# Substitutions in a minibinder against a RelE/ParE family toxin

Target sequence: MSEYYIVFSPRARQRLAEVADYLYQQNLSQRFVLDYLQRFEDWLNTLLLQFPESGTPMPEFGDNIRRVVYQQYSFLYRLKGNSIEILTVYRENQP

Starting binder sequence: MLQKFINLGQMLAYIAKQYGVDPKKSRELSKELNKIIKKRGEGAVKKLTVVIRKMFKLLKKSPKIPKSLLKTIEKHEKEFEKEVAQ

In silico complex, binder last:
Amino acid sequence: MSEYYIVFSPRARQRLAEVADYLYQQNLSQRFVLDYLQRFEDWLNTLLLQFPESGTPMPEFGDNIRRVVYQQYSFLYRLKGNSIEILTVYRENQP
Amino acid sequence: MLQKFINLGQMLAYIAKQYGVDPKKSRELSKELNKIIKKRGEGAVKKLTVVIRKMFKLLKKSPKIPKSLLKTIEKHEKEFEKEVAQ
Repeated sequence: MSEYYIVFSPRARQRLAEVADYLYQQNLSQRFVLDYLQRFEDWLNTLLLQFPESGTPMPEFGDNIRRVVYQQYSFLYRLKGNSIEILTVYRENQP
Repeated sequence: MLQKFINLGQMLAYIAKQYGVDPKKSRELSKELNKIIKKRGEGAVKKLTVVIRKMFKLLKKSPKIPKSLLKTIEKHEKEFEKEVAQ
């Protein structure tokens, strides 16, 4: 079985940094914010490396685009071959 | 082994919820999974095995699971049963 791999696009990394900045502005500790963001990456690695097709197709954003949801955040990713590219992150139910 | 089975159960529960597979049964299995995860007493692996088998059966019977995802589910079921047999 071919091995899947996840990459975060520059936009996805910028969006995660914006989430971190928001949490810092709420006076949460650096440790809490880093642990919170680490849980996003841990969950994506756990789910998508084993079930790459688990995300719901999102054809309005393009071919091979899928969406998964974790703790009120949506992650759009492109699944092409063995590549899973996280394209962006946004809060569910709010722009 | 225990954490690996916890992760598998959680992934199967997510998939069942995401695709709307038999919502009542899926909720029941997810509650049972979470109860086992919270207690983690003796026999947790055996209890997880029972729940995971029920989850695989539920997903494989559903017309709502796309064929490509079904193939991946079946692959993981084969690997899971090999782990249990050891």

The target was a bacterial RelE/ParE family toxin from a type II toxin-antitoxin system. Its site comprised the helical residues W43, T46, L47 and Q50, a loop from F51 to P57, and a strand from R66 to V69. The 86-residue binder faced this surface with helices 1 and 4. All structures and effects on binding were computed, not measured.

Each round was compared with the parent, the best design up to that point, and its substitutions were carried forward only if the variant ranked higher.

## Round 1: Y14I and Q18R

Y14I and Q18R altered binder helix 1. Y14 had packed against target W43, L47 and V68 and hydrogen-bonded to the V69 backbone, while Q18 had bonded to target T56. The variant ranked far lower and had no reliable pose. Isoleucine lacks both ring and hydroxyl, a plausible cost, although the arginine may have contributed.

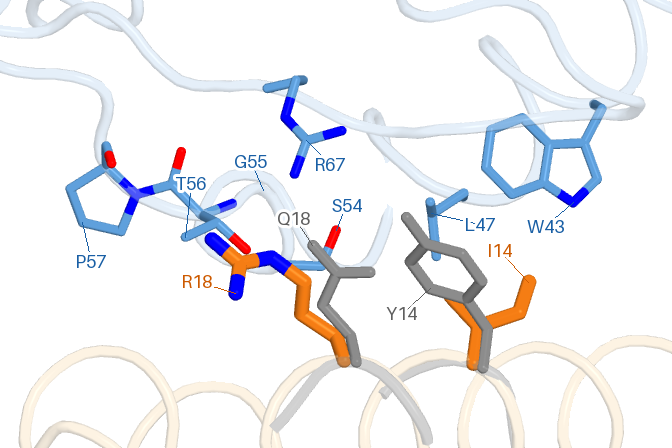
Y14I and Q18R overlaid on the parent's pose, with old side chains gray, new ones orange and target residues, including W43, L47 and T56, blue. In every panel, a dashed line is a polar contact in that particular model; the text follows the consensus of the predictions, so the two can differ.

## Round 2: Y14V and H76I

Y14V replaced the same tyrosine, and H76I replaced a helix 4 histidine that had touched target Q50 and F51 and hydrogen-bonded to the Q50 backbone. A large predicted loss followed. The variant could not be placed confidently, perhaps because neither new side chain can form a hydrogen bond.

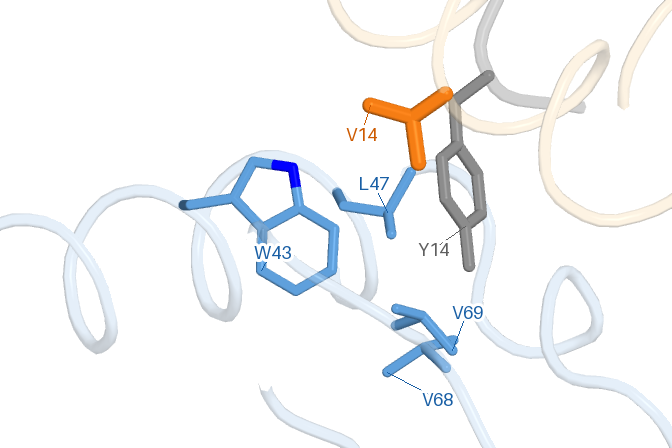
Y14V beside target W43, L47, V68 and V69.

## Round 3: L12F

L12F enlarged a helix 1 leucine that had rested on target F51. Predicted affinity decreased. The new contacts were uncertain, but the result suggested limited room for a rigid ring beside F51.

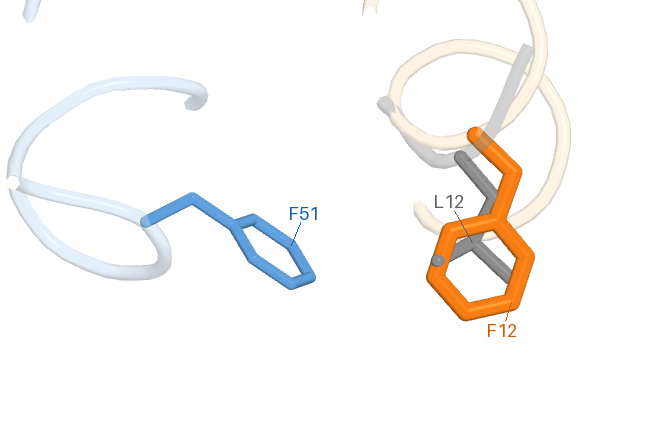
L12F next to target F51.

## Round 4: Y14V and Q18D

Y14V removed the ring lying against target W43, L47 and V68, while Q18D put a shorter, acidic residue in place of the hydrogen-bond partner of target T56. The pair ranked lower, with no dependable pose. The loss was milder than in round 2, suggesting that Q18D cost less than H76I alongside this valine.

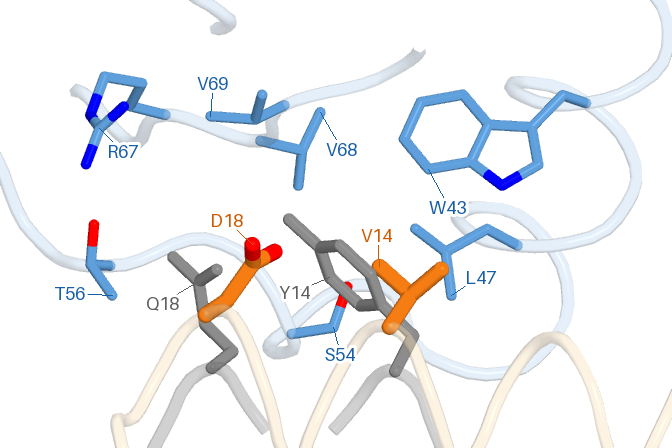
Y14V and Q18D near target W43, L47, T56 and V68.

## Round 5: Y19R and D22N

Y19R replaced a helix 1 tyrosine hydrogen-bonded to the target backbone at E53 and G55, and D22N changed a loop residue with no consistent target contact. Together they were predicted to be damaging. The pose was unresolved; flexible arginine may have been a poor substitute for a ring, but D22N could not be excluded as the cause.

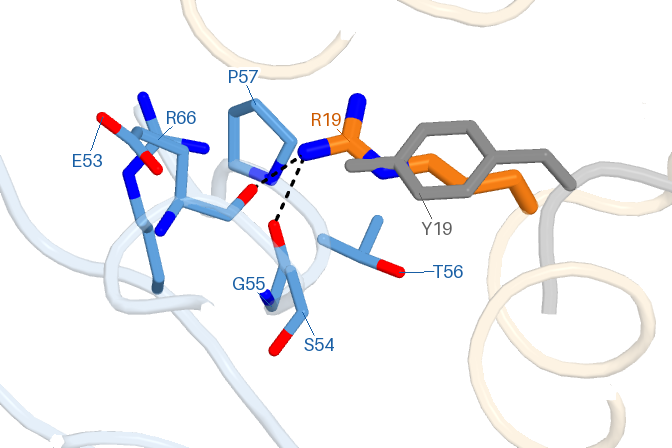
Y19R with target E53 to P57 and R66.

## Round 6: Y14E and I73V

Y14E introduced an acid where tyrosine had met target W43, L47 and V68, and I73V shortened a helix 4 contact with target F51. Predicted affinity decreased sharply, and no trustworthy pose emerged. A charge against that hydrophobic patch was probably unfavorable, possibly compounded by looser packing around F51.

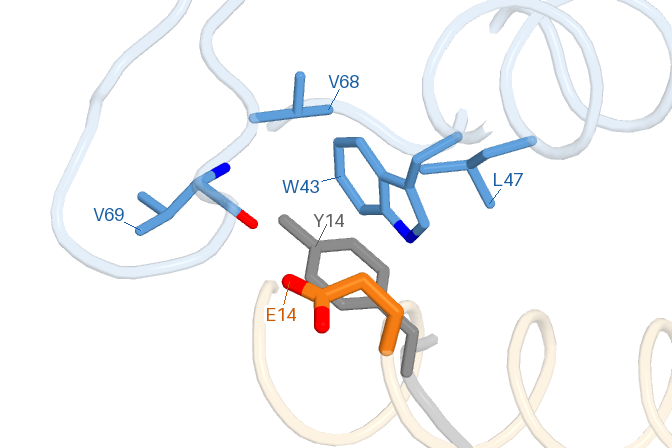
Y14E facing target W43, L47, V68 and V69.

## Round 7: M11F and Y14I

M11F replaced a helix 1 methionine spanning target T46, L47, Q50 and F51, while Y14I removed the neighboring ring from target W43. The result was a large predicted loss, with uncertain contacts. Since Y14I had also accompanied a large loss in round 1, this said little about phenylalanine at position 11.

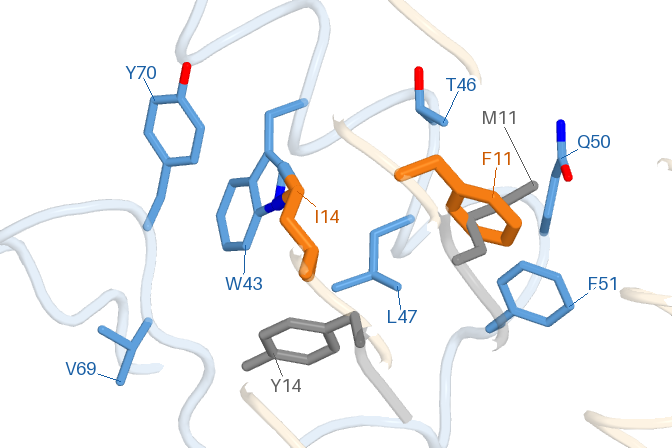
M11F and Y14I among target W43, T46, L47, Q50 and F51.

## Round 8: N7E and L69P

N7E placed a charge on helix 1 where asparagine had touched target T46. L69P replaced a helix 4 leucine lying against target E53 and S54. This variant ranked lower and lacked a convincing pose. Proline may have distorted the helix or covered the target loop less well, though its effect was not isolated.

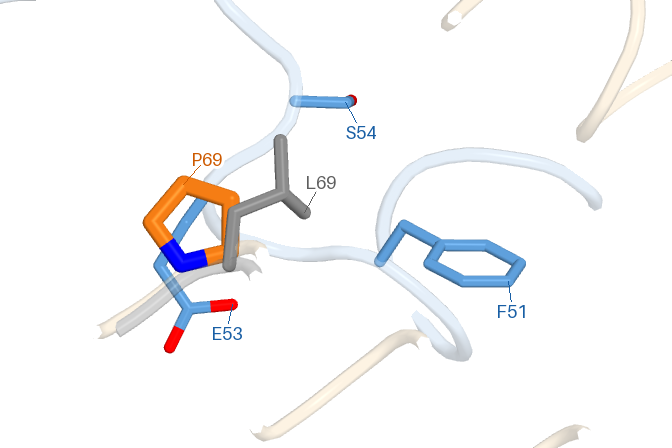
L69P superimposed on the parent's pose, near target F51, E53 and S54.

## Round 9: N7G and S68Y

N7G removed the side chain touching target T46, and S68Y enlarged a helix 4 serine that had only grazed target E53. Predicted affinity decreased, leaving the binding geometry unclear. Glycine might have loosened helix 1, or the tyrosine might have crowded the edge of the interface.

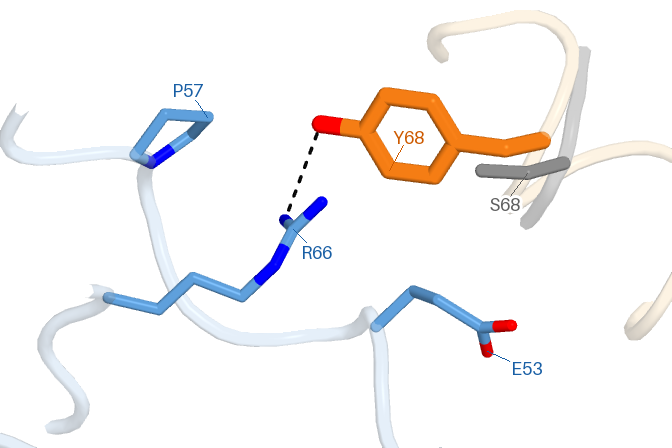
S68Y with target E53, P57 and R66.

## Round 10: K75W

K75W exchanged a helix 4 lysine that had contacted the target's first residue, M1. It was predicted to be severely damaging, and no reliable complex was obtained. That peripheral contact did not explain so large an effect.

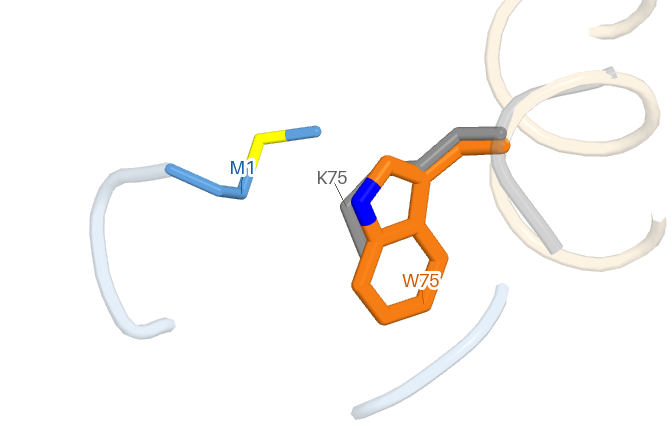
K75W laid over the parent's pose, beside target M1.

## Round 11: L8I

L8I replaced a helix 1 leucine touching target F51 with its isomer. The variant ranked lower. Its contacts could not be established, but branching nearer the backbone may have spoiled the fit against the ring.

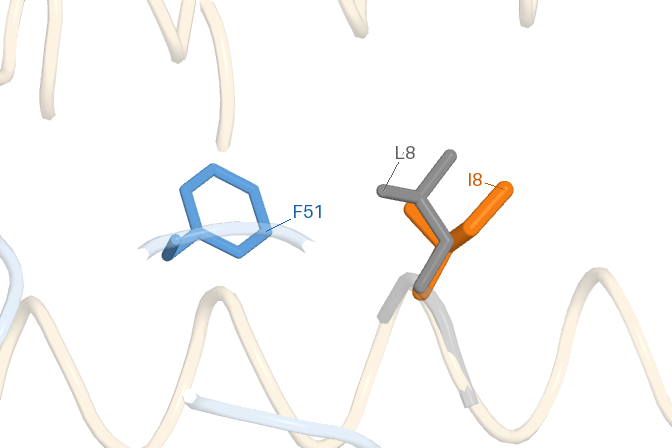
L8I alongside target F51.

## Round 12: H76W

H76W enlarged the histidine that had lain against target Q50 and F51 and bonded to the Q50 backbone. Predicted affinity fell steeply, and the pose was uncertain. Tryptophan can also donate a hydrogen bond, so this round and round 2 were consistent with a need for histidine's particular size and donor geometry.

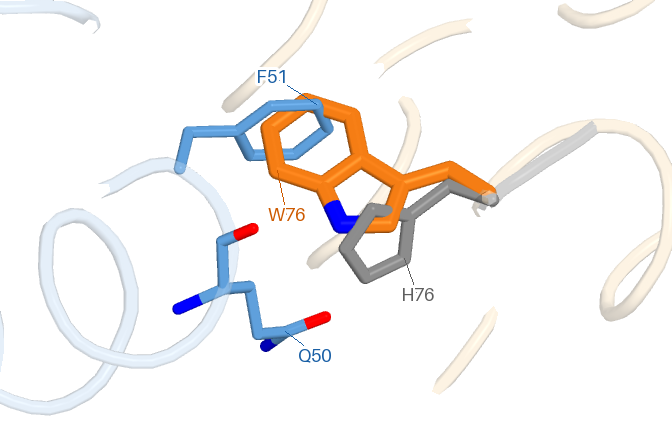
H76W overlaid on the parent's pose, with target Q50 and F51.

## Round 13: Y19F and L69A

Y19F removed the hydroxyl from the tyrosine bonded to the target backbone at E53 and G55, while L69A trimmed the leucine covering target E53 and S54. The combination ranked far lower. It had no settled pose, plausibly because both helices lost some hold on the same target loop.

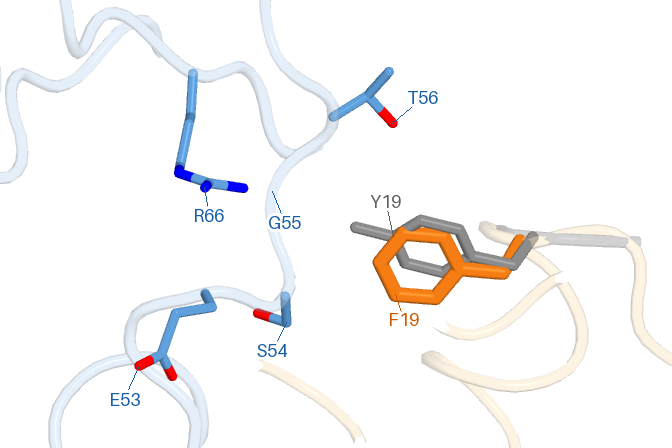
Y19F placed on the parent's pose, near target E53 to T56 and R66.

## Round 14: L12K and I15V

L12K and I15V changed helix 1 residues that had both touched target F51, with I15 also reaching S54. They produced a large predicted loss and an ill-defined complex. Either a charge beside F51 or the smaller side chain at position 15 could have been responsible.

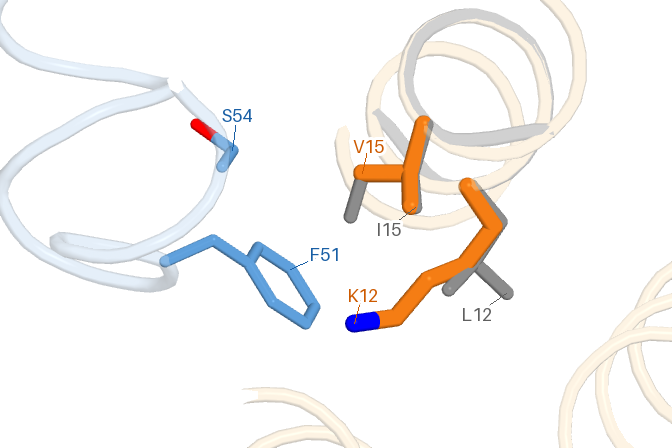
L12K and I15V superimposed on the parent's pose, by target F51 and S54.

## Round 15: I15V

I15V alone shortened the side chain touching target F51 and S54 by one carbon. It was predicted to be strongly damaging. Although no dependable pose was available, close packing here appeared important, and I15V could have sufficed for the loss in round 14.

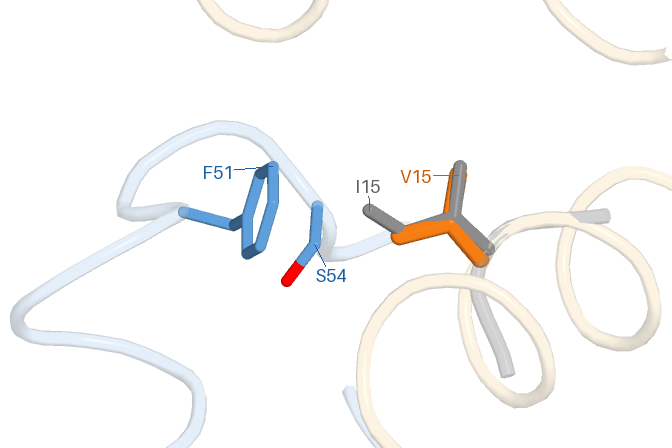
I15V next to target F51 and S54.

## Round 16: Y14F and I15Y

Y14F removed the hydroxyl from the tyrosine bonded to the target V69 backbone, and I15Y enlarged the residue against target F51 and S54. The variant ranked far below the parent, with its contacts unresolved. A missing hydrogen bond, crowding at position 15, or both might account for this.

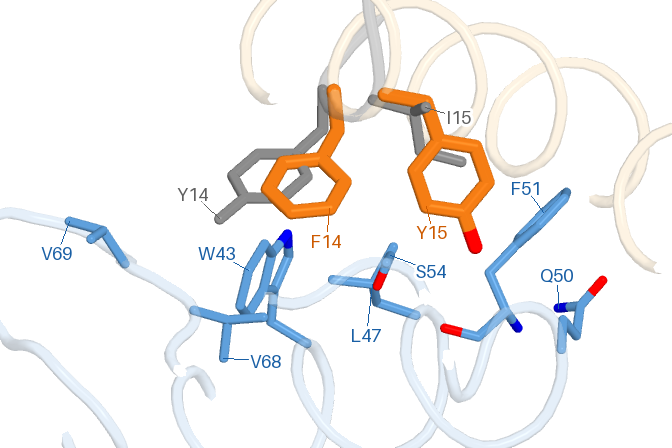
Y14F and I15Y laid onto the parent's pose, near target W43, F51, S54 and V69.

## Round 17: Y19W

Y19W replaced the tyrosine hydrogen-bonded to the target backbone at E53 and G55. It gave a large predicted gain, and the variant became the parent.

W19 bonded instead to the backbone of target S54 and packed against S54, T56 and P57. The indole probably suited this loop because it combines a broad, flat surface with a hydrogen-bond donor. Phenylalanine had offered no donor and arginine no aromatic ring, although each had been tested with a second substitution.

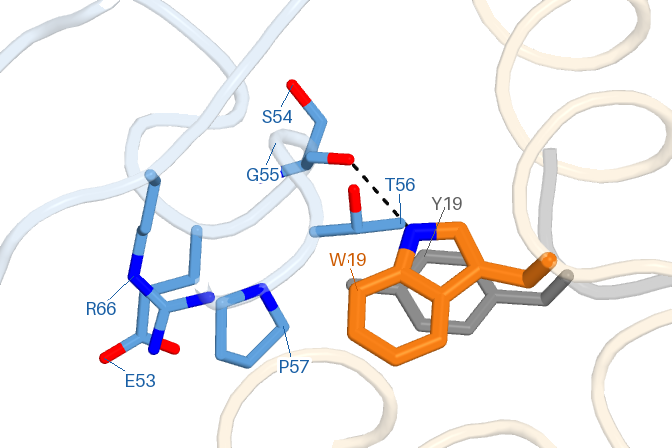
Y19W beside target E53 to P57 and R66.

## Round 18: Y14H and L69F

Y14H replaced the tyrosine that had touched target W43, L47 and V68 and bonded to the V69 backbone. L69F replaced a leucine that had packed against target E53 and S54 and, in this parent, bonded to E53 through its own backbone. Predicted affinity increased, and both substitutions were carried forward.

H14 retained the W43 contact and the V69 bond but no longer reached L47 or V68. F69 lost the backbone bond, kept the packing and added target F51. Elsewhere, binder L12 regained contact with F51, and Q18 touched target V68 and bonded to the V69 backbone. Binder I15 and W19 stopped packing against S54, as did I73 against F51. The added ring at position 69 may have outweighed these losses, but neither substitution was tested alone.

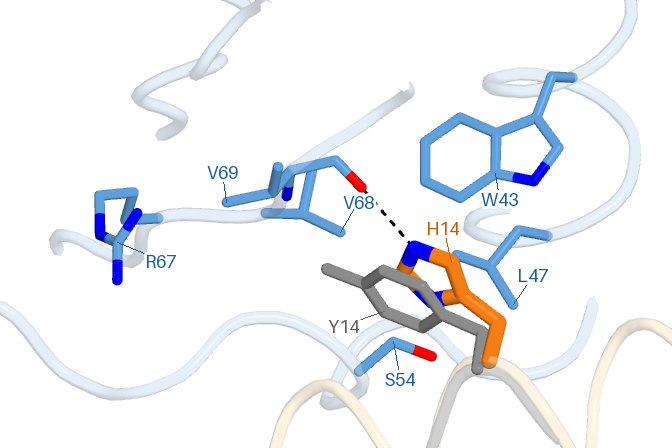
Y14H with target W43, L47, S54 and R67 to V69.

## Round 19: M11P and H14Y

M11P replaced the methionine contacting target T46, L47, Q50 and F51, and H14Y returned tyrosine to the position where histidine had touched target W43 and bonded to V69. The variant ranked higher and became the parent.

P11 kept the contacts with T46, L47 and F51 but not Q50, while Y14 recovered L47 and V68 and preserved the V69 backbone bond. Binder N7 gained packing against T46 and a bond from its own backbone to Q50, and W19 again lay against S54. Binder Q18 lost its V68 contact and its bonds to the target backbone at R67 and V69. Fuller coverage by tyrosine was a plausible reason for the gain. Proline, usually disruptive within a helix, was apparently accommodated, but its own contribution remained unknown.

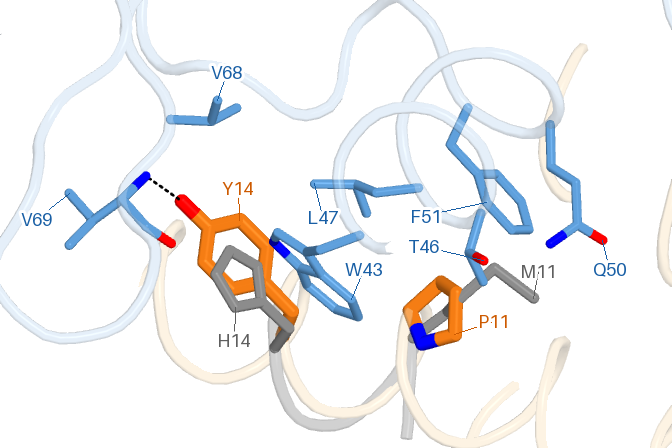
M11P and H14Y among target W43, T46, L47, F51, V68 and V69.

## The final design and the preferences of the site

The round 19 variant was the best overall. It carried M11P, Y19W and L69F, ranked far higher than the starting design and had a confidently predicted interface.

Final binder sequence: MLQKFINLGQPLAYIAKQWGVDPKKSRELSKELNKIIKKRGEGAVKKLTVVIRKMFKLLKKSPKIPKSFLKTIEKHEKEFEKEVAQ

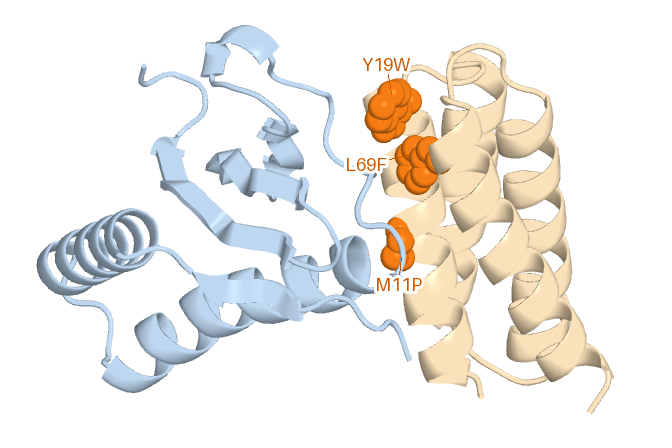
The final complex, with the target pale blue, the binder pale orange and side chains differing from the start as orange spheres.

The predictions favored a closely fitted, largely hydrophobic enclosure of target F51, formed by binder L8, P11, L12, I15, F69, T72, I73 and H76. Single substitutions supported leucine at positions 8 and 12 and, more strongly, isoleucine at 15. P11 and F69 were favored only as parts of combinations.

Around this core, the predictions favored rings able to hydrogen-bond to the target backbone: tryptophan at 19 for S54, histidine at 76 for Q50, and tyrosine at 14 for V69, with histidine there also accommodated alongside F69. Binder T72 added a bond to the target's E53. Of all these choices, tryptophan at 19 gave the clearest predicted gain.

The predictions argued against tryptophan at 75 or 76 and against even modest reshaping at 8, 12 or 15. On the weaker evidence of paired substitutions, they also disfavored aliphatic or acidic residues at 14, arginine or phenylalanine at 19, and alanine or proline at 69.